The surface that this binder covers on a TlpA family protein disulfide reductase from Rikenellaceae is made mostly of loops. An exposed tryptophan lies beside the Cys-Gly-Pro-Cys motif, among hydrophobic side chains and charged groups of both signs.

Target sequence: MTMKKILALLCGVMAFGMSYAATPESNSSIDVGDKYIDIALATEDGKVVAVSDLLAEGKWVLIDFWATWCGPCRAEIPHLVAAYEKFAPKGFEIYGVSLCGPGRENAWRRFIAENEMTWTNVWGYDESRQCPAAEAYGVEYIPSNFLVSPDGEIVAIGLRGEDIEKTLAKYIE

Starting minibinder, 71 residues: MSKKDWLKSQGYFGDNYDESNVKPDEELIAVISPDKGISEEDAEDMLAFADPEATMKKDKDGNYYGVRKKR

Predicted structure:
């Protein structure tokens, strides 16, 4: 009988010659002041858009990890809509990385259209049902977000509710 | 907060599970009670976020068991 809490973790670590089993952990700590990690994923119409493409246009980018099944994510949508309406004309973009579940692409597209999520929305899952972008950013819960300056610096993390607009106002006139 | 801690905060916690629903070649990821009002599709998608190799079972009482195969 395998001990569920104790042995599974240790065995997994040993299996991979992880002389520094901390590779994912050493890469998962994202703090304010760090450089962003680029993401290049497909939009609802299949075109690939990278965060770097948006930054090259001089935009501030809020990378937002969310899903339709996530109640707290849905509660943030009105705040994101309001922030986008106010700041998009001033060079702000939202890069919404969807974790809505493999195979839910059509429901995702419908939800985006019905909820005025008119910013850049991309599909987060690969064919292996994993999201490397979420792993790279150390995302272990949603909603999670990262505000990136046009120079590629992360200037804010975990913005919620009113703090979205308040923080954008500090950086974007 | 870890994915497991986050699942717990949503009321999806595996402490009160029936081990007979988990095969010897499986690991339990989460148990989601029907009392939470979550749809089967949302439970499945939530489990996919927590563990991309997890699959879901449903017992006779309507509980969803997220499990992954060992090897």
């Amino acid at each position: 009988m395998t001990m569920k809490k104790i042995l599974a973790l240790l065995c997994g670590v040993m299996a991979f010659g992880m002389s520094y089993a901390a590779t994912p952990e050493s890469n998962s700590s994202i703090d304010v002041g760090d450089k962003y990690i680029d993401i290049a994923l497909a939009t609802e119409d299949g075109k690939v858009v990278a965060v770097s493409d948006l930054l090259a246009e001089g935009k501030w980018v809020l990378i937002d990890f969310w899903a339709t099944w996530c109640g707290p994510c849905r509660a943030e949508i009105p705040h994101l809509v309001a922030a986008y309406e106010k700041f998009a004309p001033k060079g702000f973009e939202i890069y919404g990385v969807s974790l809505c579940g493999p195979g839910r692409e059509n429901a995702w597209r419908r939800f985006i259209a019905e909820n005025e999520m008119t910013w850049t929305n991309v599909w987060g899952y690969d064919e292996s049902r994993q999201c490397p972008a979420a792993e790279a950013y150390g995302v272990e819960y949603i909603p999670s977000n990262f505000l990136v300056s046009p120079d590629g610096e992360i200037v804010a993390i975990g913005l919620r509710g009113e703090d979205i607009e308040k923080t954008l106002a500090k950086y974007i006139e | 907060m870890s994915k497991k801690d986050w699942l717990k905060s949503q009321g999806y916690f595996g402490d009160n599970y029936d081990e007979s629903n988990v095969k010897p070649d499986e690991e339990l990821i989460a148990v989601i009670s029907p009392d939470k009002g979550i749809s089967e599709e949302d439970a499945e998608d939530m489990l996919a976020f927590a563990d991309p190799e997890a699959t879901m079972k449903k017992d006779k009482d309507g509980n969803y068991y997220g499990v992954r195969k060992k090897r």

Every structure and binding outcome described here is a computed prediction, with none measured. The binder's first helix meets target Trp69, Glu140 and Tyr141, while its second runs past Trp69 toward Pro102 and Arg104. All edits are to the binder, and each mutant is built on the current lead, initially the starting design.

## Mutant 1: positions 3 and 48

With p.Lys3Asn and p.Ala48Asp, the binder is predicted to hold the target far less firmly. In the lead, Lys3 of helix 1 lies against target Glu140, and Ala48 of helix 2 against target Pro102. The mutant has no reliable placement. Shortening the lysine or putting a charge beside the proline ring could each be responsible.

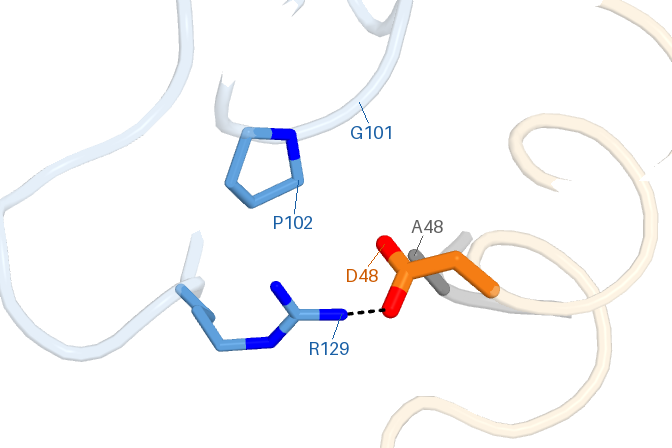
The p.Ala48Asp edit near target Gly101, Pro102 and Arg129, with the old side chain gray, the new one orange and target residues blue, as in all close-ups. Only one of the repeated predictions is pictured each time, with dashes for its possible hydrogen bonds; the text counts only contacts that most of the models share.

## Mutant 2: positions 3 and 41

Against the current lead, the p.Lys3Tyr, p.Glu41Met mutant is expected to bind much more weakly. Binder Glu41, in helix 2, forms a salt bridge with target Arg104 that methionine cannot make, and tyrosine removes the positive charge near target Glu140. No dependable pose emerges to show which matters more.

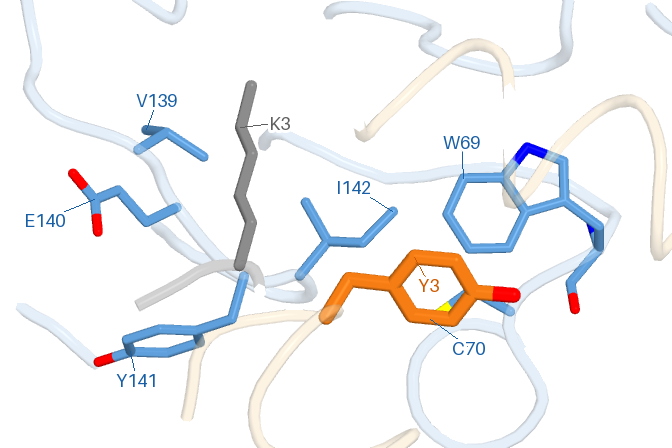
The p.Lys3Tyr edit, overlaid on the earlier pose, near target Val139, Glu140 and Tyr141.

## Mutant 3: positions 44 and 46

The edits p.Glu44His and p.Met46Leu bring a predicted loss of affinity. In the lead's second helix, Glu44 pairs with target Arg104 and Met46 rests on target Trp69. Histidine gives up the negative charge and leucine reshapes the hydrophobic contact, but the mutant's position is too uncertain to separate these effects.

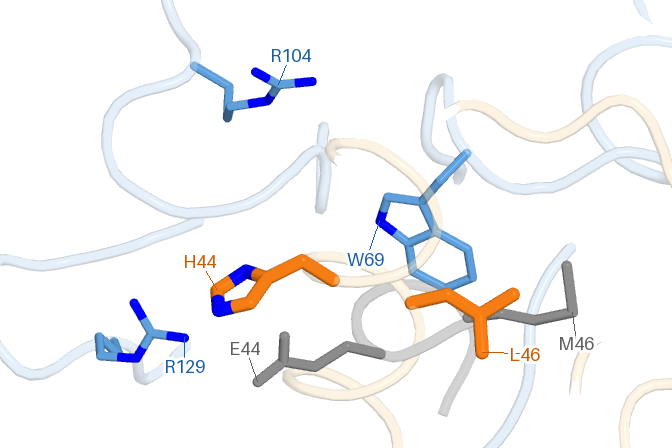
The p.Met46Leu and p.Glu44His edits with target Trp69, Arg104 and Arg129.

## Mutant 4: positions 2 and 49

For p.Ser2Arg with p.Phe49His, the computed binding outlook is strongly negative. Binder Ser2 only grazes target Glu140, whereas Phe49 of helix 2 nestles among target Trp69, Leu99, Glu140, Tyr141 and Ile142. A smaller, more polar ring probably suits this largely hydrophobic site poorly, though the edits are tested together and give no trustworthy pose.

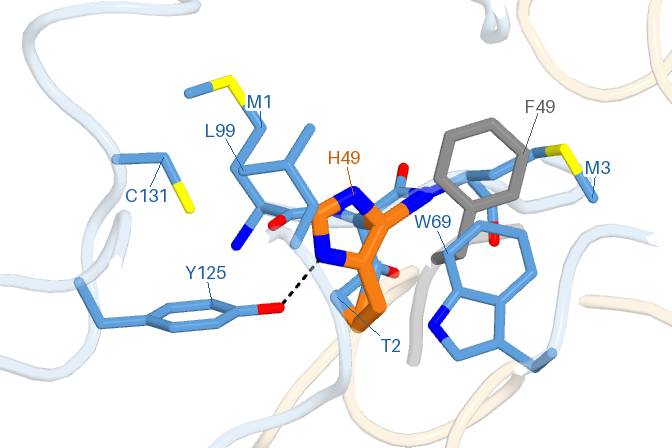
The p.Phe49His edit with target residues including Trp69, Leu99 and Tyr125.

## Mutant 5: position 3

With p.Lys3Phe alone, the modelled hold on the target is far weaker, and the binder finds no settled placement. This edit isolates the position beside target Glu140. A rigid, uncharged ring appears to be a poor substitute for a flexible, positive side chain there.

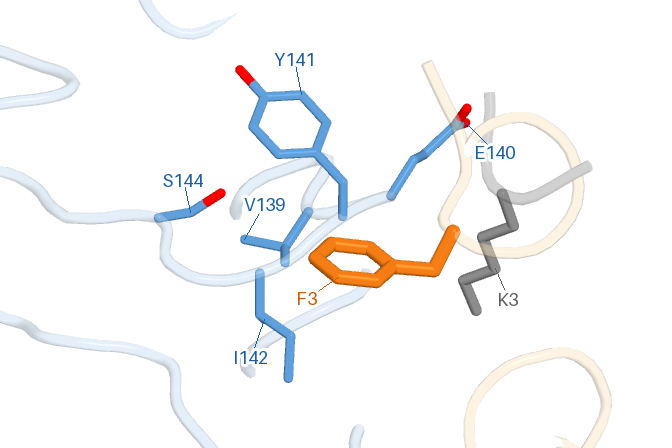
The p.Lys3Phe edit, overlaid on the earlier pose, near target Val139, Glu140 and Ile142.

## Mutant 6: positions 3 and 45

The mutant combining p.Lys3Phe with p.Asp45Ser is predicted to bind more weakly than the current lead. Binder Asp45, in helix 2, touches target Trp69 and Gly101 and forms a salt bridge with Arg104. The new contacts cannot be determined. Since phenylalanine alone causes a large loss, this result is no evidence against serine.

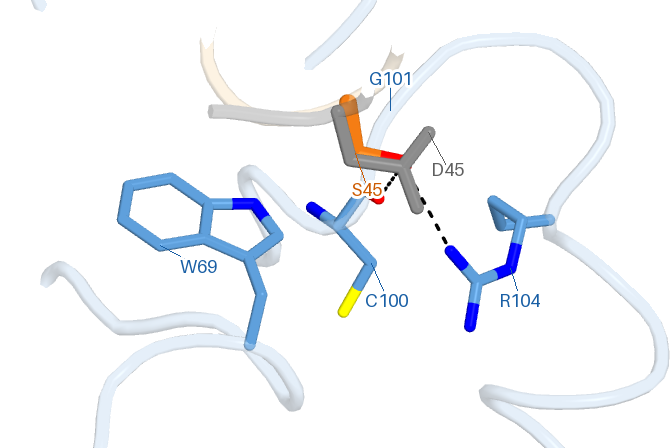
The p.Asp45Ser edit with target Trp69, Cys100, Gly101 and Arg104.

## Mutant 7: position 46

The edit p.Met46Ile yields a predicted gain in affinity. Isoleucine leans on target Trp69 as methionine does, while binder Glu41 loses its salt bridge to target Arg104, so the contacts do not explain the gain. A less flexible, beta-branched side chain may fit the indole ring better. This mutant becomes the current lead.

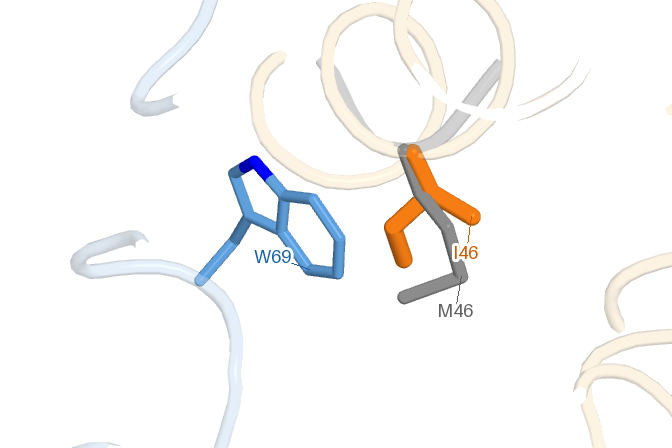
The p.Met46Ile edit beside target Trp69.

## Mutant 8: positions 44 and 49

For p.Glu44Trp with p.Phe49His, the modelled outlook for binding is sharply negative, with no reliable pose. Tryptophan removes binder Glu44's pairing with target Arg104, and histidine again replaces the hydrophobic ring beside target Trp69. Two large losses now share that histidine, which casts suspicion on it without isolating it.

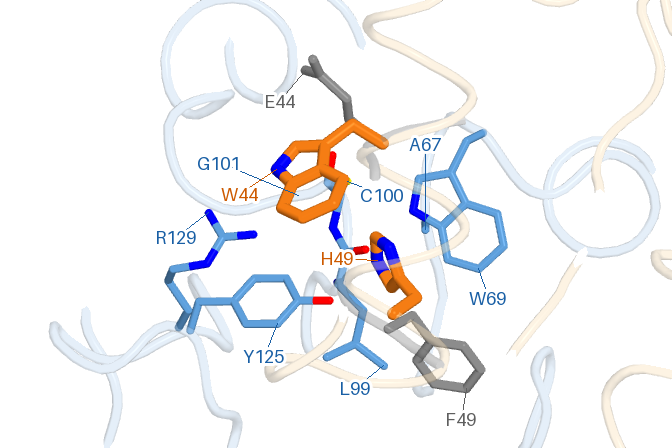
The p.Phe49His and p.Glu44Trp edits, overlaid on the earlier pose, with target Trp69, Leu99, Tyr125 and Arg129.

## Mutant 9: positions 48 and 49

Carrying p.Ala48Glu and p.Phe49Arg, the binder is expected to grip the target much less firmly. Both edits put charges where nonpolar side chains meet the target, at Pro102 and around Trp69 and Ile142. The cost of stripping water from those charges is a plausible cause, although the mutant cannot be placed with confidence.

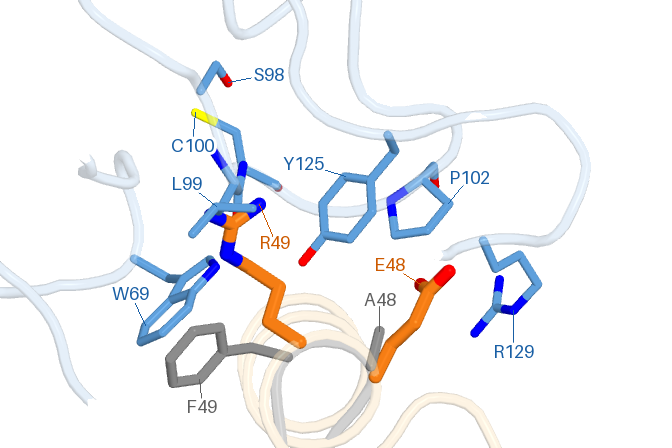
The p.Phe49Arg and p.Ala48Glu edits, overlaid on the earlier pose, with target Trp69, Leu99, Pro102 and Arg129.

## Mutant 10: positions 3 and 42

Relative to the current lead, the p.Lys3Ser, p.Asp42Phe mutant binds far more weakly in the prediction. Serine lacks lysine's reach and charge beside target Glu140. Phenylalanine may crowd the place where binder Asp42, in helix 2, touches target Trp69. Without a credible pose, both explanations remain open.

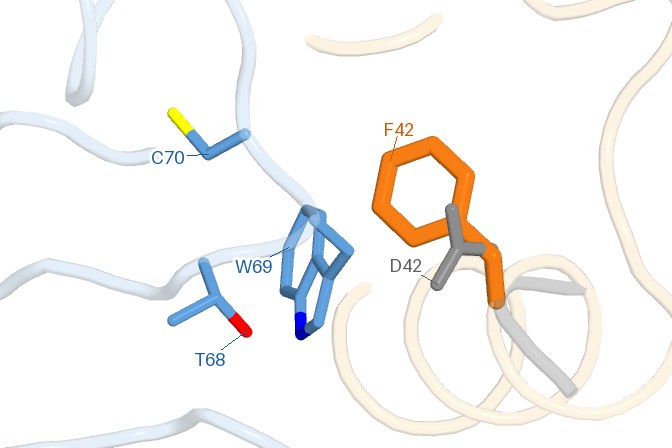
The p.Asp42Phe edit, overlaid on the earlier pose, near target Thr68, Trp69 and Cys70.

## Mutant 11: positions 3 and 48

The pair p.Lys3Arg and p.Ala48Phe produces a large gain in predicted affinity. Binder Arg3 keeps the contact with target Glu140 and adds hydrogen bonds to the backbone of target Val139 and, through a main-chain group, to Glu140. Binder Phe48 extends alanine's contact with target Pro102 to Tyr125 and Arg129.

Elsewhere, binder Leu7 reaches target Trp69, while binder Phe49 leaves target Leu99 and Glu140, and binder Pro52 leaves target Gln130. Richer hydrogen bonding and broader nonpolar contact may both contribute. Both edits pass into the current lead.

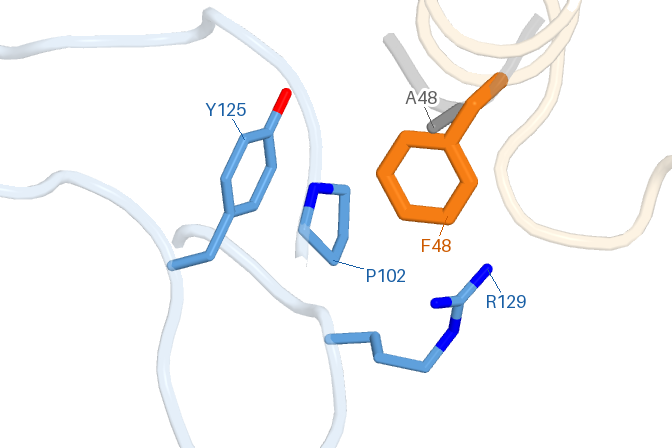
The p.Ala48Phe edit with target Pro102, Tyr125 and Arg129.

## Mutant 12: position 3

For p.Arg3Leu, the predicted binding outlook is strongly negative. Leucine loses arginine's hydrogen bonds to target Val139 and Glu140 and merely brushes the latter, and binder Leu7 slips off target Trp69. Binder Trp6 gains a hydrogen bond to the backbone of target Ile142, and binder Gln10 and Phe49 reach target Pro72 and Leu99, respectively. These apparently cannot replace a long, positive hydrogen-bond donor.

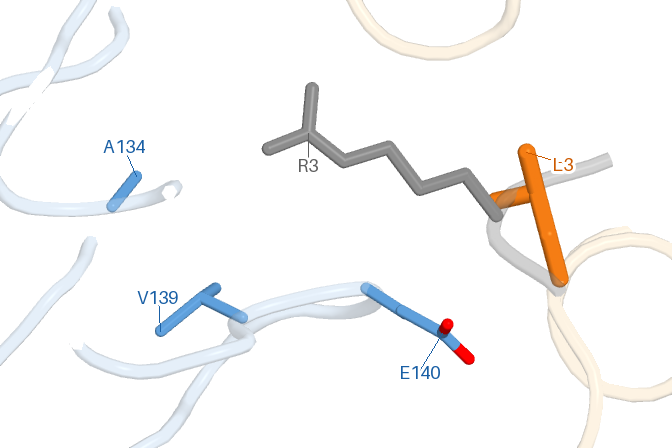
The p.Arg3Leu edit with target Ala134, Val139 and Glu140.

## Mutant 13: positions 33 and 45

With p.Ser33Asn and p.Asp45Ser, the binder is computed to hold the target more firmly. Binder position 33, in a loop, makes no lasting target contact before or after. Binder Ser45 stays against target Trp69 and trades aspartate's salt bridge for hydrogen bonds to target Arg104 and the backbone of Cys100. Binder Asp42 now pairs with Arg104, and binder Glu44 lets go of it.

A small hydroxyl may suit this spot better than a carboxylate, though the accompanying edit prevents firm attribution. The current lead takes on both edits.

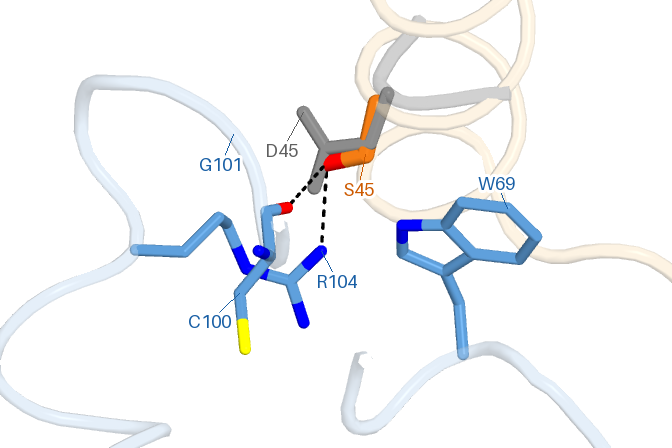
The p.Asp45Ser edit among target Trp69, Cys100, Gly101 and Arg104.

## Mutant 14: positions 35 and 37

The p.Asp35Lys, p.Gly37Lys mutant and the current lead are predicted to bind about equally. Neither binder loop position keeps a target contact in either form, which probably explains why the added positive charge matters so little. The edits are not retained.

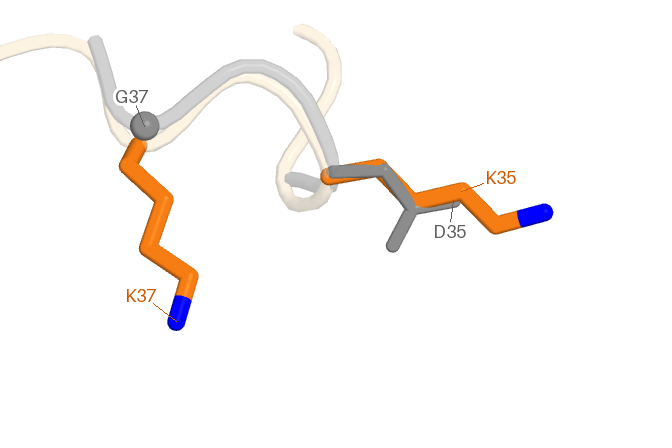
The p.Asp35Lys and p.Gly37Lys edits, with no target residue close enough to draw.

## Mutant 15: position 1

The edit p.Met1Gln leaves predicted affinity roughly level. The binder's terminal methionine skims target Glu140, and glutamine makes no persistent contact. Binder Ser2 gains contact and a hydrogen bond with Glu140 as binder Arg3 loses its main-chain bond to it, perhaps an even exchange. The lead is unchanged.

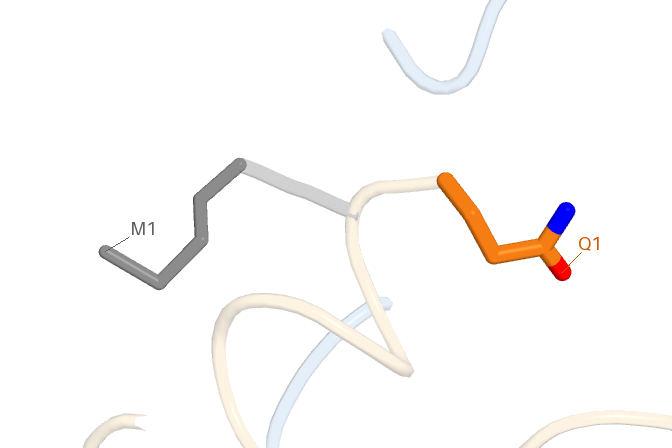
The p.Met1Gln edit, with the old binder overlaid on the new pose and no target residue close enough to draw.

## Mutant 16: position 14

For p.Gly14Thr, the computed binding outlook is neutral. Neither residue engages the target steadily from this binder loop, which seems to tolerate a side chain without profiting from it. The lead keeps glycine.

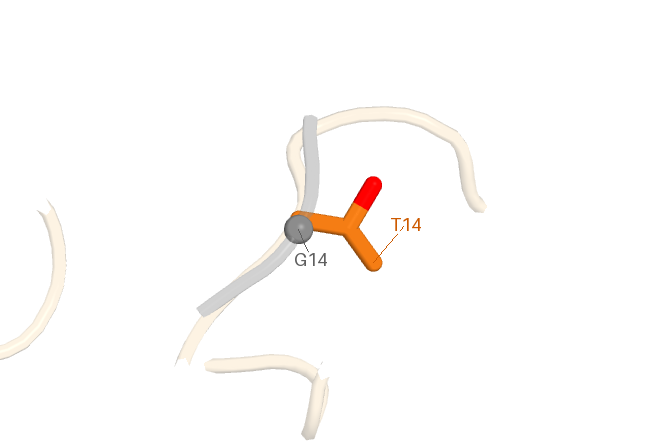
The p.Gly14Thr edit, with no target residue close enough to draw.

## What the target asks of a binder

The best design is mutant 13, which carries p.Lys3Arg, p.Ser33Asn, p.Asp45Ser, p.Met46Ile and p.Ala48Phe. It has a confidently modelled interface and is predicted to bind far better than the starting design.

Final sequence: MSRKDWLKSQGYFGDNYDESNVKPDEELIAVINPDKGISEEDAESILFFADPEATMKKDKDGNYYGVRKKR

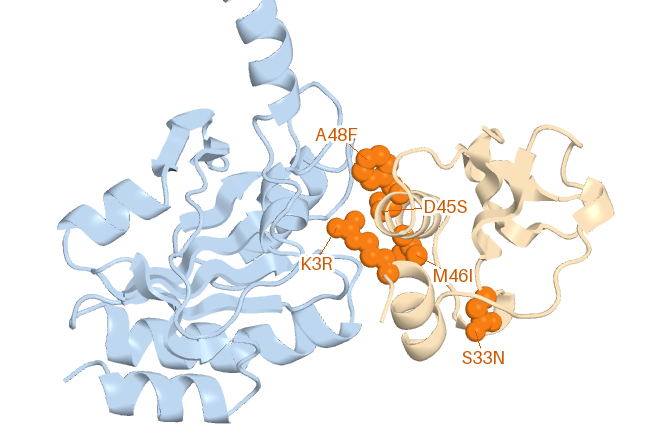
The final complex, with the target pale blue, the binder pale orange and side chains that differ from the start as orange spheres.

The predictions favor surrounding target Trp69 with largely hydrophobic side chains: binder Trp6, Leu7, Tyr12, Ile46 and Phe49. Tyr12 also hydrogen bonds to the backbone of target Trp69 and Gly71, and Trp6 and Phe49 reach target Ile142.

On one flank, they favor a long, positive side chain at binder position 3, where arginine engages target Val139 and Glu140 and, in the final model, forms a salt bridge with Glu135. On the other, they favor an aromatic ring at position 48 against target Pro102, Tyr125 and Arg129, with a small hydroxyl at 45 and an acid at 42 serving target Arg104. The evidence for these last three positions comes from paired edits.

The clearest thing to avoid is a hydrophobic replacement at binder position 3. Acids at 48, histidine or arginine at 49, and replacements of Glu41, Asp42 or Glu44 also appear only in mutants with weaker predicted binding, though never alone. The edits tried at positions 1, 14, 35 and 37 make little predicted difference.